Our starting design is a 63-residue minibinder, modelled with a helix and two strands lying against the strands of its target, a DUF4426 domain-containing protein from Colwellia. Every structure and binding effect here is computed, not measured.

The target's sequence is: MKYITAIVFSFLSLNVIAEDGLVTQFVITKTIKISEESETRQIYNNAVLVNFNDVHSIDFKGQYTFKITTRTDDFKKVNLLINLKDISTGKPYYVGGHAMDLTVGDSASFELNHSNTNITYSVQLDTSYGKLP

The binder begins as: MESLREIFLRRQRELDAEYRELARRNGGVRVELDPDEDLEVIPDEDGAIVIWPPLITEIPIKR

Co-folded model of the target and the binder:
């Protein structure tokens, strides 16, 4: 009787740990103010699946480098650090970073500060669970 | 559980609905992605999975 219980618990624990990652779906909006009367908005949509408790640096060819750092003890409450670099010009440029605490399933929205006053970066992100390959 | 592709495409439809009217009012042209032929789910070297090609939409705005 004791052995049957131990086998069942071990099997369930293994399956849960091996299969789940963090999905982050995000929209980056780059607003370039041309004048008081005009601006251009570039809207970038993507979704990524990453490991928990890891660092991922993802290059979106010609546009951004998006760095995601996650820390969690329970795979539910996550400290998420986002770093964004704009690589759309010949001279890559660090835009900024934002750290947040959230529960998987939550959304967040933030603006990233930069030295150029005519360009604003905003990020909208949503989180969910996803199965790792 | 929704796949990474389904999550991306659902958000794309929301963005299309949100920005179609804004682009029309401002005389802008919205570039629409055909999601059926060009999207791939690609493993990154670090084990991350990325949808490729990413979508970029450009909207000129007059105030």
């Amino acid at each position: 009787m004791k052995y049957i219980t131990a086998i069942v618990f071990s099997f369930l624990s293994l399956n849960v740990i091996a299969e789940d990652g963090l999905v982050t779906q995000f929209v980056i909006t780059k607003t370039i103010k041309i004048s008081e009367e005009s601006e251009t908005r570039q809207i970038y949509n993507n979704a990524v699946l990453v490991n928990f408790n890891d660092v991922h640096s993802i290059d979106f060819k010609g546009q951004y480098t998006f760095k995601i750092t996650t820390r969690t003890d329970d795979f539910k409450k996550v400290n998420l650090l986002i770093n964004l670099k704009d690589i759309s010009t010949g001279k890559p440029y660090y835009v900024g970073g934002h750290a947040m605490d959230l529960t998987v399933g939550d959304s967040a929205s933030f603006e990233l500060n930069h030295s150029n006053t005519n360009i604003t970066y905003s990020v909208q992100l949503d989180t969910s669970y996803g199965k790792l390959p | 559980m929704e796949s990474l592709r389904e999550i991306f495409l659902r958000r794309q439809r929301e963005l299309d609905a949100e920005y179609r009217e804004l682009a029309r009012r401002n005389g802008g042209v919205r570039v629409e992605l055909d999601p059926d032929e060009d999207l791939e789910v690609i493993p990154d070297e670090d084990g991350a999975i990325v949808i490729w090609p990413p979508l970029i939409t450009e909207i000129p705005i007059k105030r």

Along the binder's helix, Leu4, Phe8 and Leu15 cover a surface that includes target Val23, Asn45 and Ile43. Its third strand pairs with target Leu49, and its fourth runs backbone to backbone beside target Ile43, Arg41 and Glu39. Every change we meet is in the binder.

We begin with Leu4Tyr + Phe8Tyr + Leu15Lys, which, according to the prediction, makes the binder far worse at holding the target. The mutant cannot be placed reliably. Binder Leu4 had rested against target Val23, Ala47, Val48 and Leu49, and binder Leu15 against target Val27 and Ile43, so a bulky phenol and a charge may suit these greasy patches poorly.

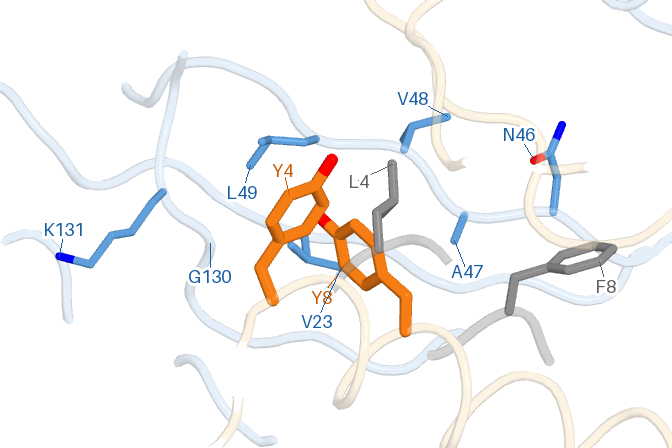
Leu4Tyr + Phe8Tyr is laid onto the earlier pose near target Val23, Asn46 and Leu49, with old side chains gray, new ones orange and target residues blue. These views use one predicted model apiece and draw its polar contacts as dashes; some don't hold up in repeat predictions, and the text doesn't count them.

Following Val50Ile + Trp52Ala + Pro54Asp, predicted affinity falls below that of the start, and the pose becomes uncertain. These positions, in the third strand and the next loop, had touched target Ile58, Phe60, Lys61 and Tyr44. Removing a large ring or putting a charge beside that tyrosine could each weaken the packing.

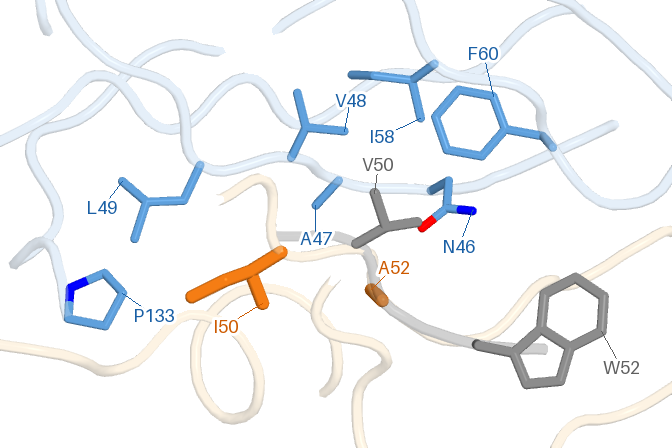
Val50Ile + Trp52Ala is shown with target Val48, Ile58 and Phe60.

The Ile7Arg + Ile51Asn + Trp52Ala mutant seems, in the model, to bind less strongly than the start. Binder Ile7 had leaned from the helix onto target Val23 and Gln25, while binder Ile51 only grazed the target. No dependable pose emerges. Losing the tryptophan is again a suspect, but so are the two new polar side chains.

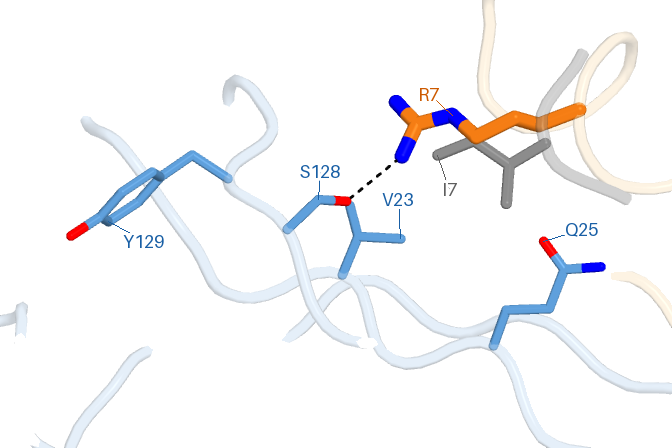
Ile7Arg appears beside target Val23, Gln25 and Tyr129.

By the prediction, Ile49Ser + Leu55Glu + Ile56Met leaves the binder much worse at holding on, with no clear placement. Binder Ile49 had combined a backbone hydrogen bond to target Leu49 with packing against that leucine and target Pro133. Serine offers little nonpolar surface for this, though the two fourth-strand changes may also matter.

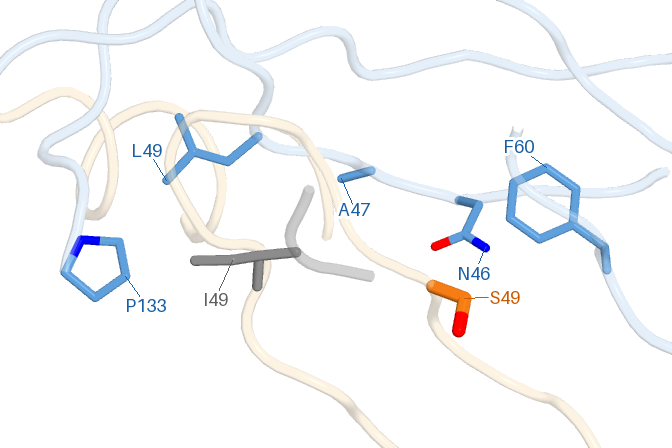
Ile49Ser is superimposed on the earlier pose near target Leu49 and Pro133.

After Ile42Val + Pro43Glu + Pro60Val, computed affinity increases, and this becomes the best design so far. The contacts don't explain why: binder positions 42 and 43, in the second strand, make no lasting contact, and position 60 brushes target Glu39 and Thr40 before and after. Proline lacks a backbone amide hydrogen, so replacing two may help the binder's own strands form.

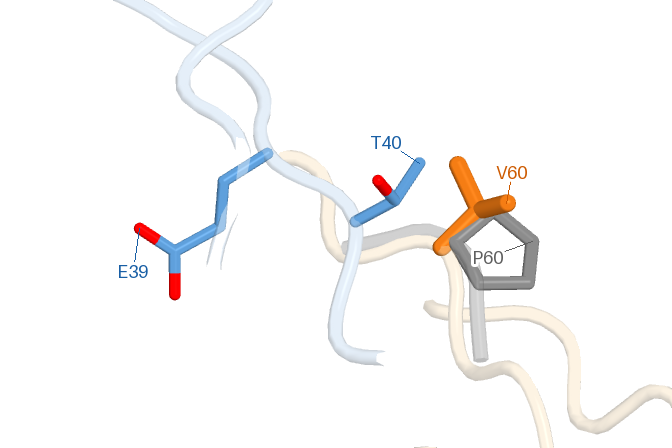
Pro60Val sits next to target Glu39 and Thr40.

On that background, Phe8Val + Tyr19Val + Val41Ala is predicted to bind more strongly still, and we carry it forward. Binder Val8 keeps the backbone hydrogen bond to target Asn45, while its packing shifts from target Asn45 and Asn46 to Asn46 and Ala47. Binder position 19 largely lets go of target Ile43, and binder position 41 stays out of contact.

Meanwhile, binder Leu55 gains a backbone pairing with target Asn45, and binder Ile56 reaches target Gln42. Perhaps smaller helix side chains let the fourth strand settle in.

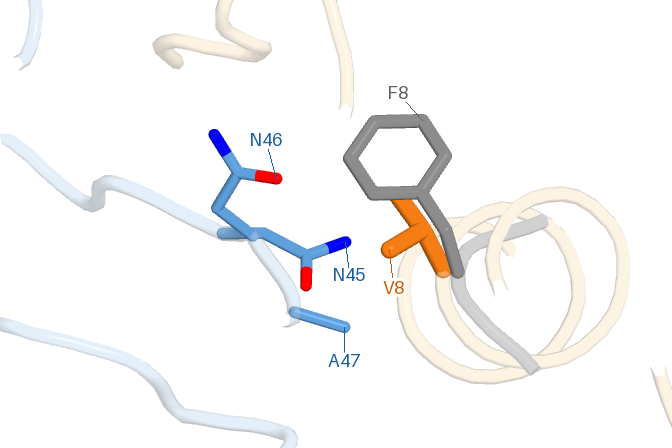
Phe8Val is seen with target Asn45, Asn46 and Ala47.

Leu22Ala + Asp46Glu + Glu58Ile, the prediction says, holds the target less well than the best design so far. In a binder loop, Glu46 keeps a hydrogen bond to the backbone of target Ser57 but loses aspartate's contacts with target His56, perhaps through its extra length. Binder position 58 still meets target Gln42. A faint touch from binder position 22 disappears, as does the salt bridge from binder Arg63 to target Glu39.

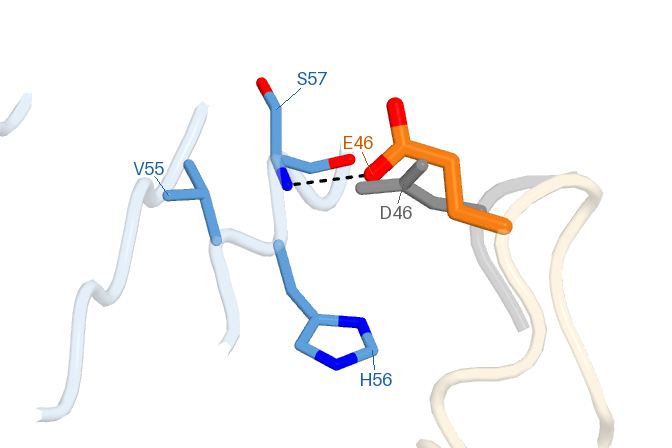
Asp46Glu is drawn with target Val55, His56 and Ser57.

With Asn26Pro + Glu32Ile + Leu39Ala, predicted affinity increases greatly, and all three changes join the best design so far. None makes steady contact with the target, and the interface even sheds some interactions, including that same salt bridge, so contacts offer no explanation. Proline may stiffen its loop, and isoleucine may favor the first strand's extended shape.

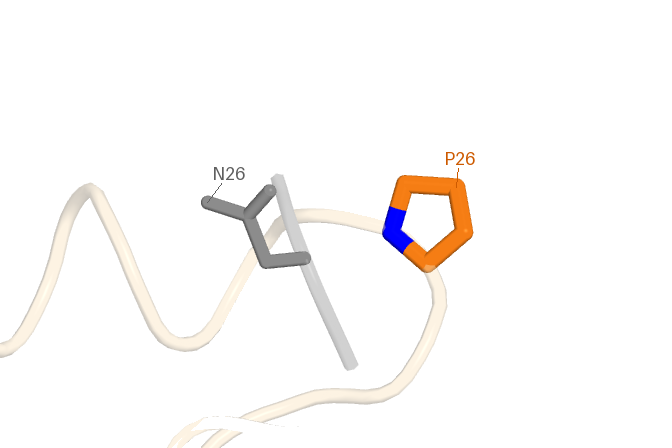
Asn26Pro is shown with the old binder laid onto the new pose and no target residue near enough to draw.

The Ala48Lys + Ile56Asp + Ile61Gln mutant is expected to bind far less strongly than that design, and its position is unresolved. Binder Ala48 had sat against target His56, binder Ile56 against target Gln42, Tyr44 and Gln63, and binder Ile61 along target Glu39 and Arg41. Even charged residues have carbon stems, which nonpolar neighbors probably cover better.

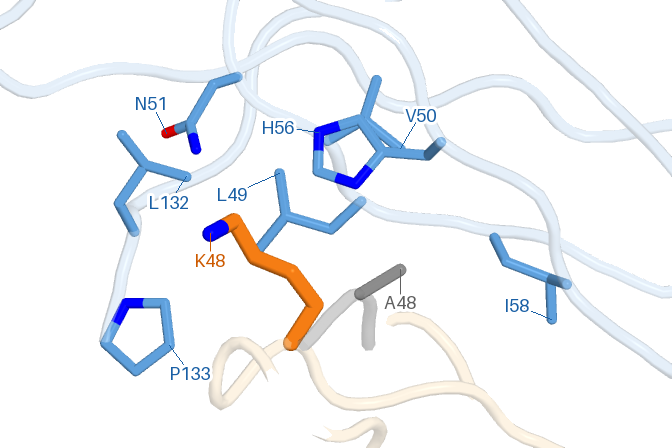
Ala48Lys appears among target His56, Ile58 and Pro133.

According to the prediction, Leu15His + Ile49Tyr + Trp52Gln greatly loosens the binder's hold. Without a trustworthy pose, we reason from the old contacts. Histidine brings polarity to target Val27 and Ile43, tyrosine may crowd target Leu49 and Pro133, and glutamine removes an aromatic partner from target Phe60.

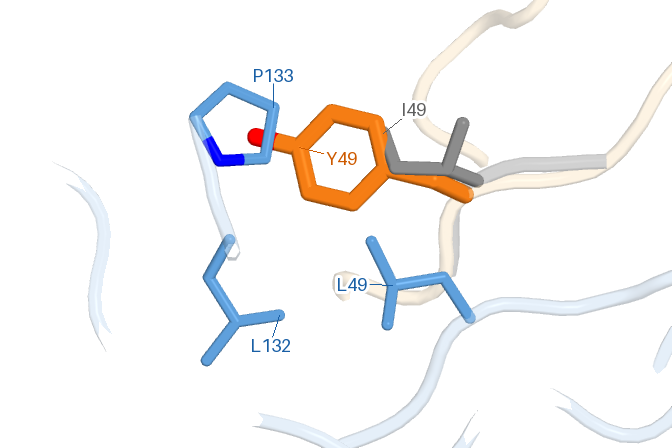
Ile49Tyr is shown by target Leu49, Leu132 and Pro133.

Following Ile56His + Ile59Ala + Ile61Tyr, modelled affinity drops steeply. The backbone bonds at binder positions 59 and 61 survive, but packing thins: histidine keeps only target Tyr44, alanine no longer covers target Arg41, and tyrosine no longer covers target Glu39. This suggests that strand pairing needs help from well-fitted side chains.

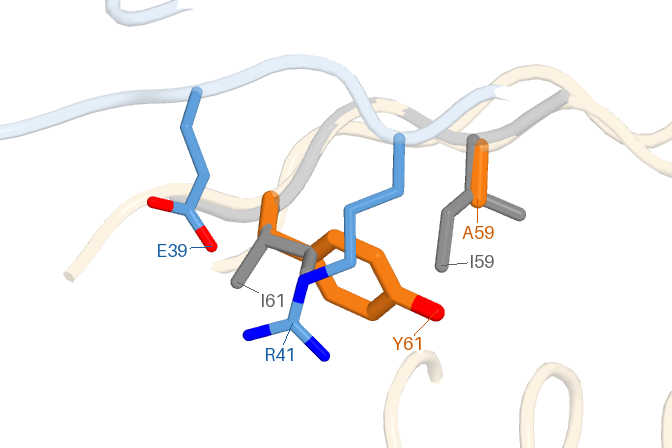
Ile61Tyr + Ile59Ala is seen with target Glu39 and Arg41.

Val8Gln + Thr57Ala + Ile61Pro appears, by computation, to bind much less strongly than the best design so far. It has no settled pose. Binder positions 57 and 61 had paired with target Ile43 and Glu39, and proline is likely to disrupt such a strand. Glutamine may also fit poorly where valine met target Ala47.

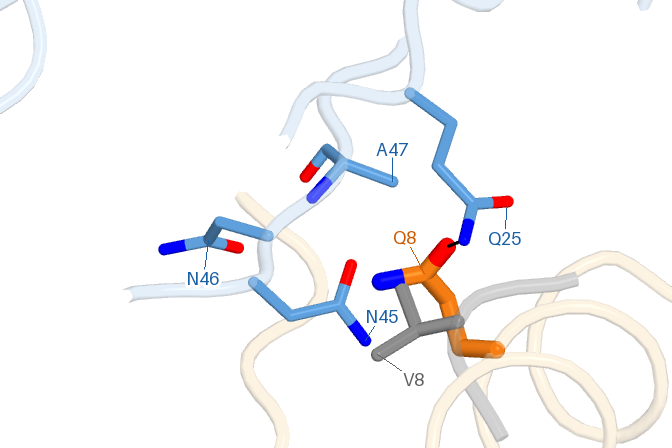
Val8Gln is drawn near target Gln25, Asn45, Asn46 and Ala47.

The prediction for Leu4Phe + Val8Ser + Ile61His is a far poorer hold, again without a reliable placement. Phenylalanine may be too bulky beside target Val23 and Val48, serine offers less carbon to target Ala47, and histidine puts a polar ring where isoleucine lay along target Arg41.

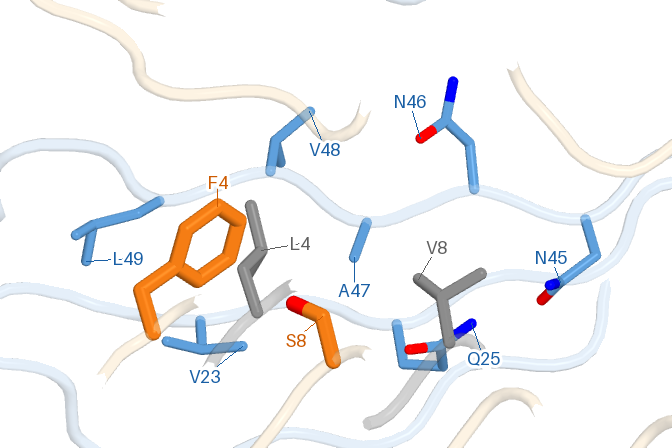
Leu4Phe + Val8Ser appears with target Val23, Asn46, Ala47 and Val48.

After Leu4Met + Ile7Leu + Arg11Phe, predicted affinity decreases. Methionine keeps leucine's partners and adds target Leu49, and binder position 7 still touches target Gln25. Phenylalanine, however, loses arginine's hydrogen bond to target Gln124 and its contact with target Gln25, while binder Leu15 slips off target Val27 and Asn45. These losses plausibly outweigh the hydrogen bonds gained elsewhere.

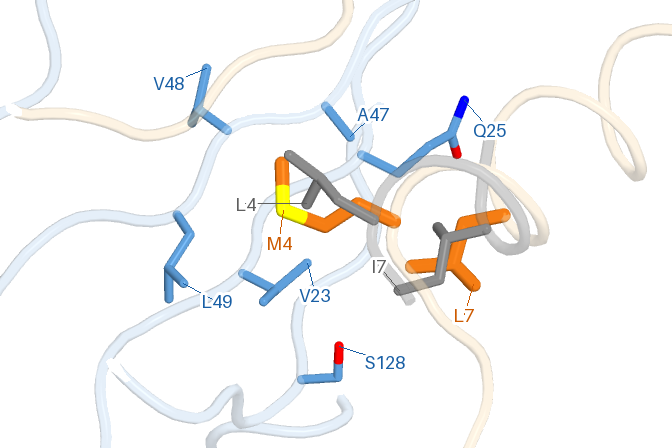
Leu4Met + Ile7Leu is shown beside target Val23, Gln25 and Leu49.

The Ile49Thr + Ile61Leu + Lys62His mutant seems, in the model, to bind about as strongly as the best design so far, and is not kept. Threonine, branched like isoleucine, retains both pairing and packing with target Leu49, though it loses target Pro133. Leucine preserves the contacts with target Glu39 and Arg41, and binder position 62 remains peripheral. Similar shapes appear to be tolerated here.

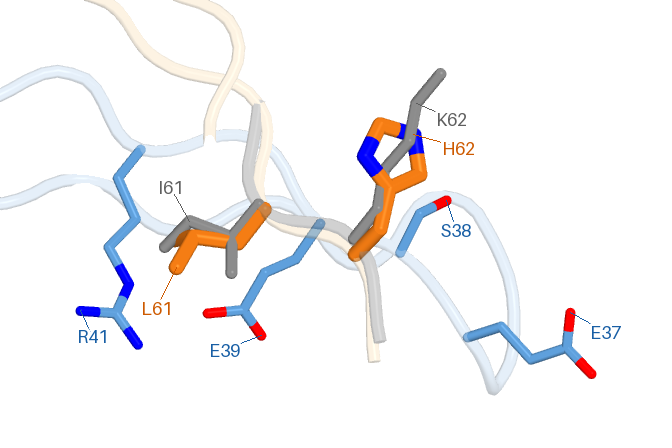
Ile61Leu + Lys62His lies by target Glu37, Ser38, Glu39 and Arg41.

Leu4Phe + Pro54Thr + Thr57Ile is predicted to make the binder far worse at holding the target, and leaves its pose in doubt. Once more a ring at binder position 4 accompanies a large loss. Replacing the loop proline that rested on target Tyr44 could also unsettle the entry to the fourth strand.

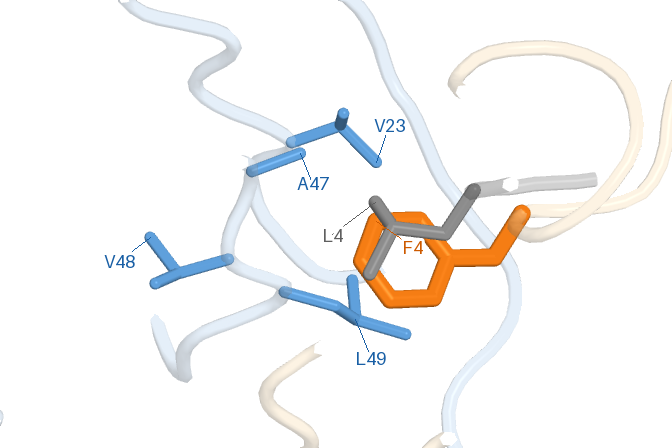
Leu4Phe is drawn among target Val23, Ala47, Val48 and Leu49.

Following Met1Leu + Gln12Asn + Asp44Thr, computed affinity falls sharply, and no convincing pose remains. Binder Met1 had lain against target Tyr129 and Gly130, binder Gln12 had hydrogen-bonded to target Asn45, and binder Asp44 had only skimmed the surface. Asparagine keeps the amide but is one carbon shorter, so reach may matter.

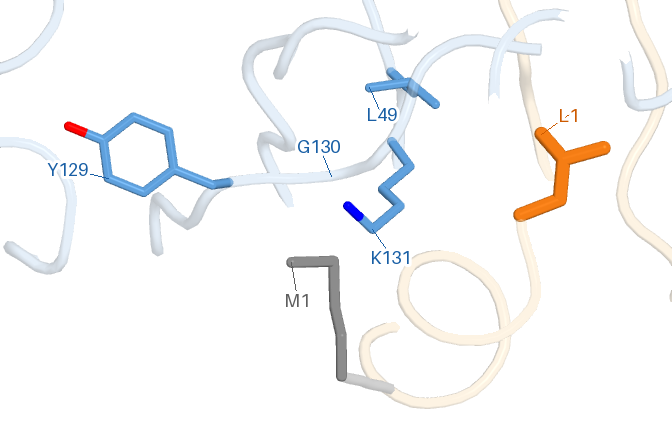
Met1Leu is overlaid on the earlier pose near target Tyr129, Gly130 and Lys131.

The Leu4Ile + Ile49Asn + Ile59Tyr mutant is modelled as binding far less strongly than the best design so far. Binder Ile4 keeps target Val23 but loses target Ala47 and Val48. Binder Asn49 retains its backbone bond but gives up packing against target Leu49 and Pro133. Tyrosine adds a contact with target Ile43, apparently too little to compensate.

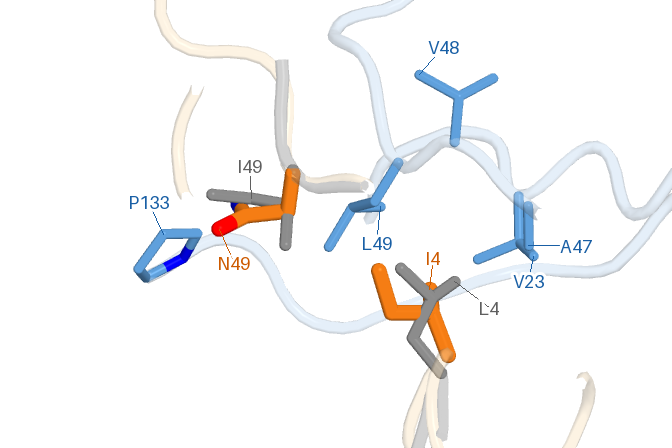
Ile49Asn + Leu4Ile is shown with target Val23, Ala47, Leu49 and Pro133.

The best design overall therefore combines Ile42Val + Pro43Glu + Pro60Val, Phe8Val + Tyr19Val + Val41Ala and Asn26Pro + Glu32Ile + Leu39Ala. It is predicted to bind far better than the start, with a confidently modelled interface.

Its sequence is: MESLREIVLRRQRELDAEVRELARRPGGVRVILDPDEDAEAVEDEDGAIVIWPPLITEIVIKR

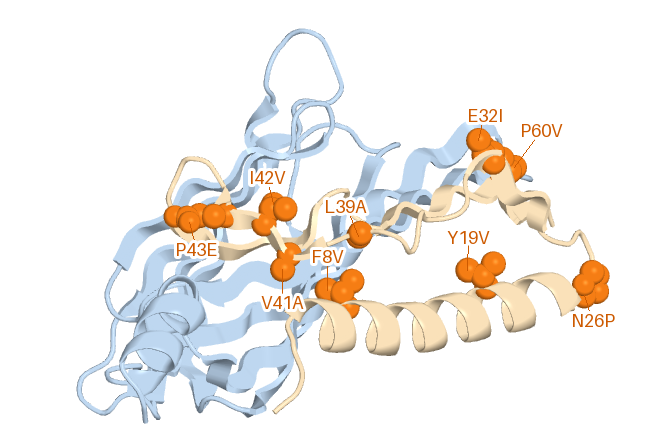
The whole final complex has the target in pale blue, the binder in pale orange and side chains that differ from the start as orange spheres.

So what does this target want? Since changes came in threes, lessons about single positions are inferences. On the binder's helix, the predictions favor leucine at 4 and 15 against the target's nonpolar patches, compact valine at 8, and Arg11 and Gln12 for hydrogen bonds to target Gln124 and Asn45.

In the binder's strands, they favor backbone pairing at 49, 55, 57, 59 and 61, supported by isoleucine or threonine at 49, tryptophan at 52, isoleucine at 56 and 59, and isoleucine or leucine at 61. They disfavor rings at binder positions 4, 49 and 61, polar replacements at 8, 15, 56 and 61, and proline within the pairing strand. They also reward changes away from the interface, where the largest predicted gain arises, possibly by steadying the binder's own fold.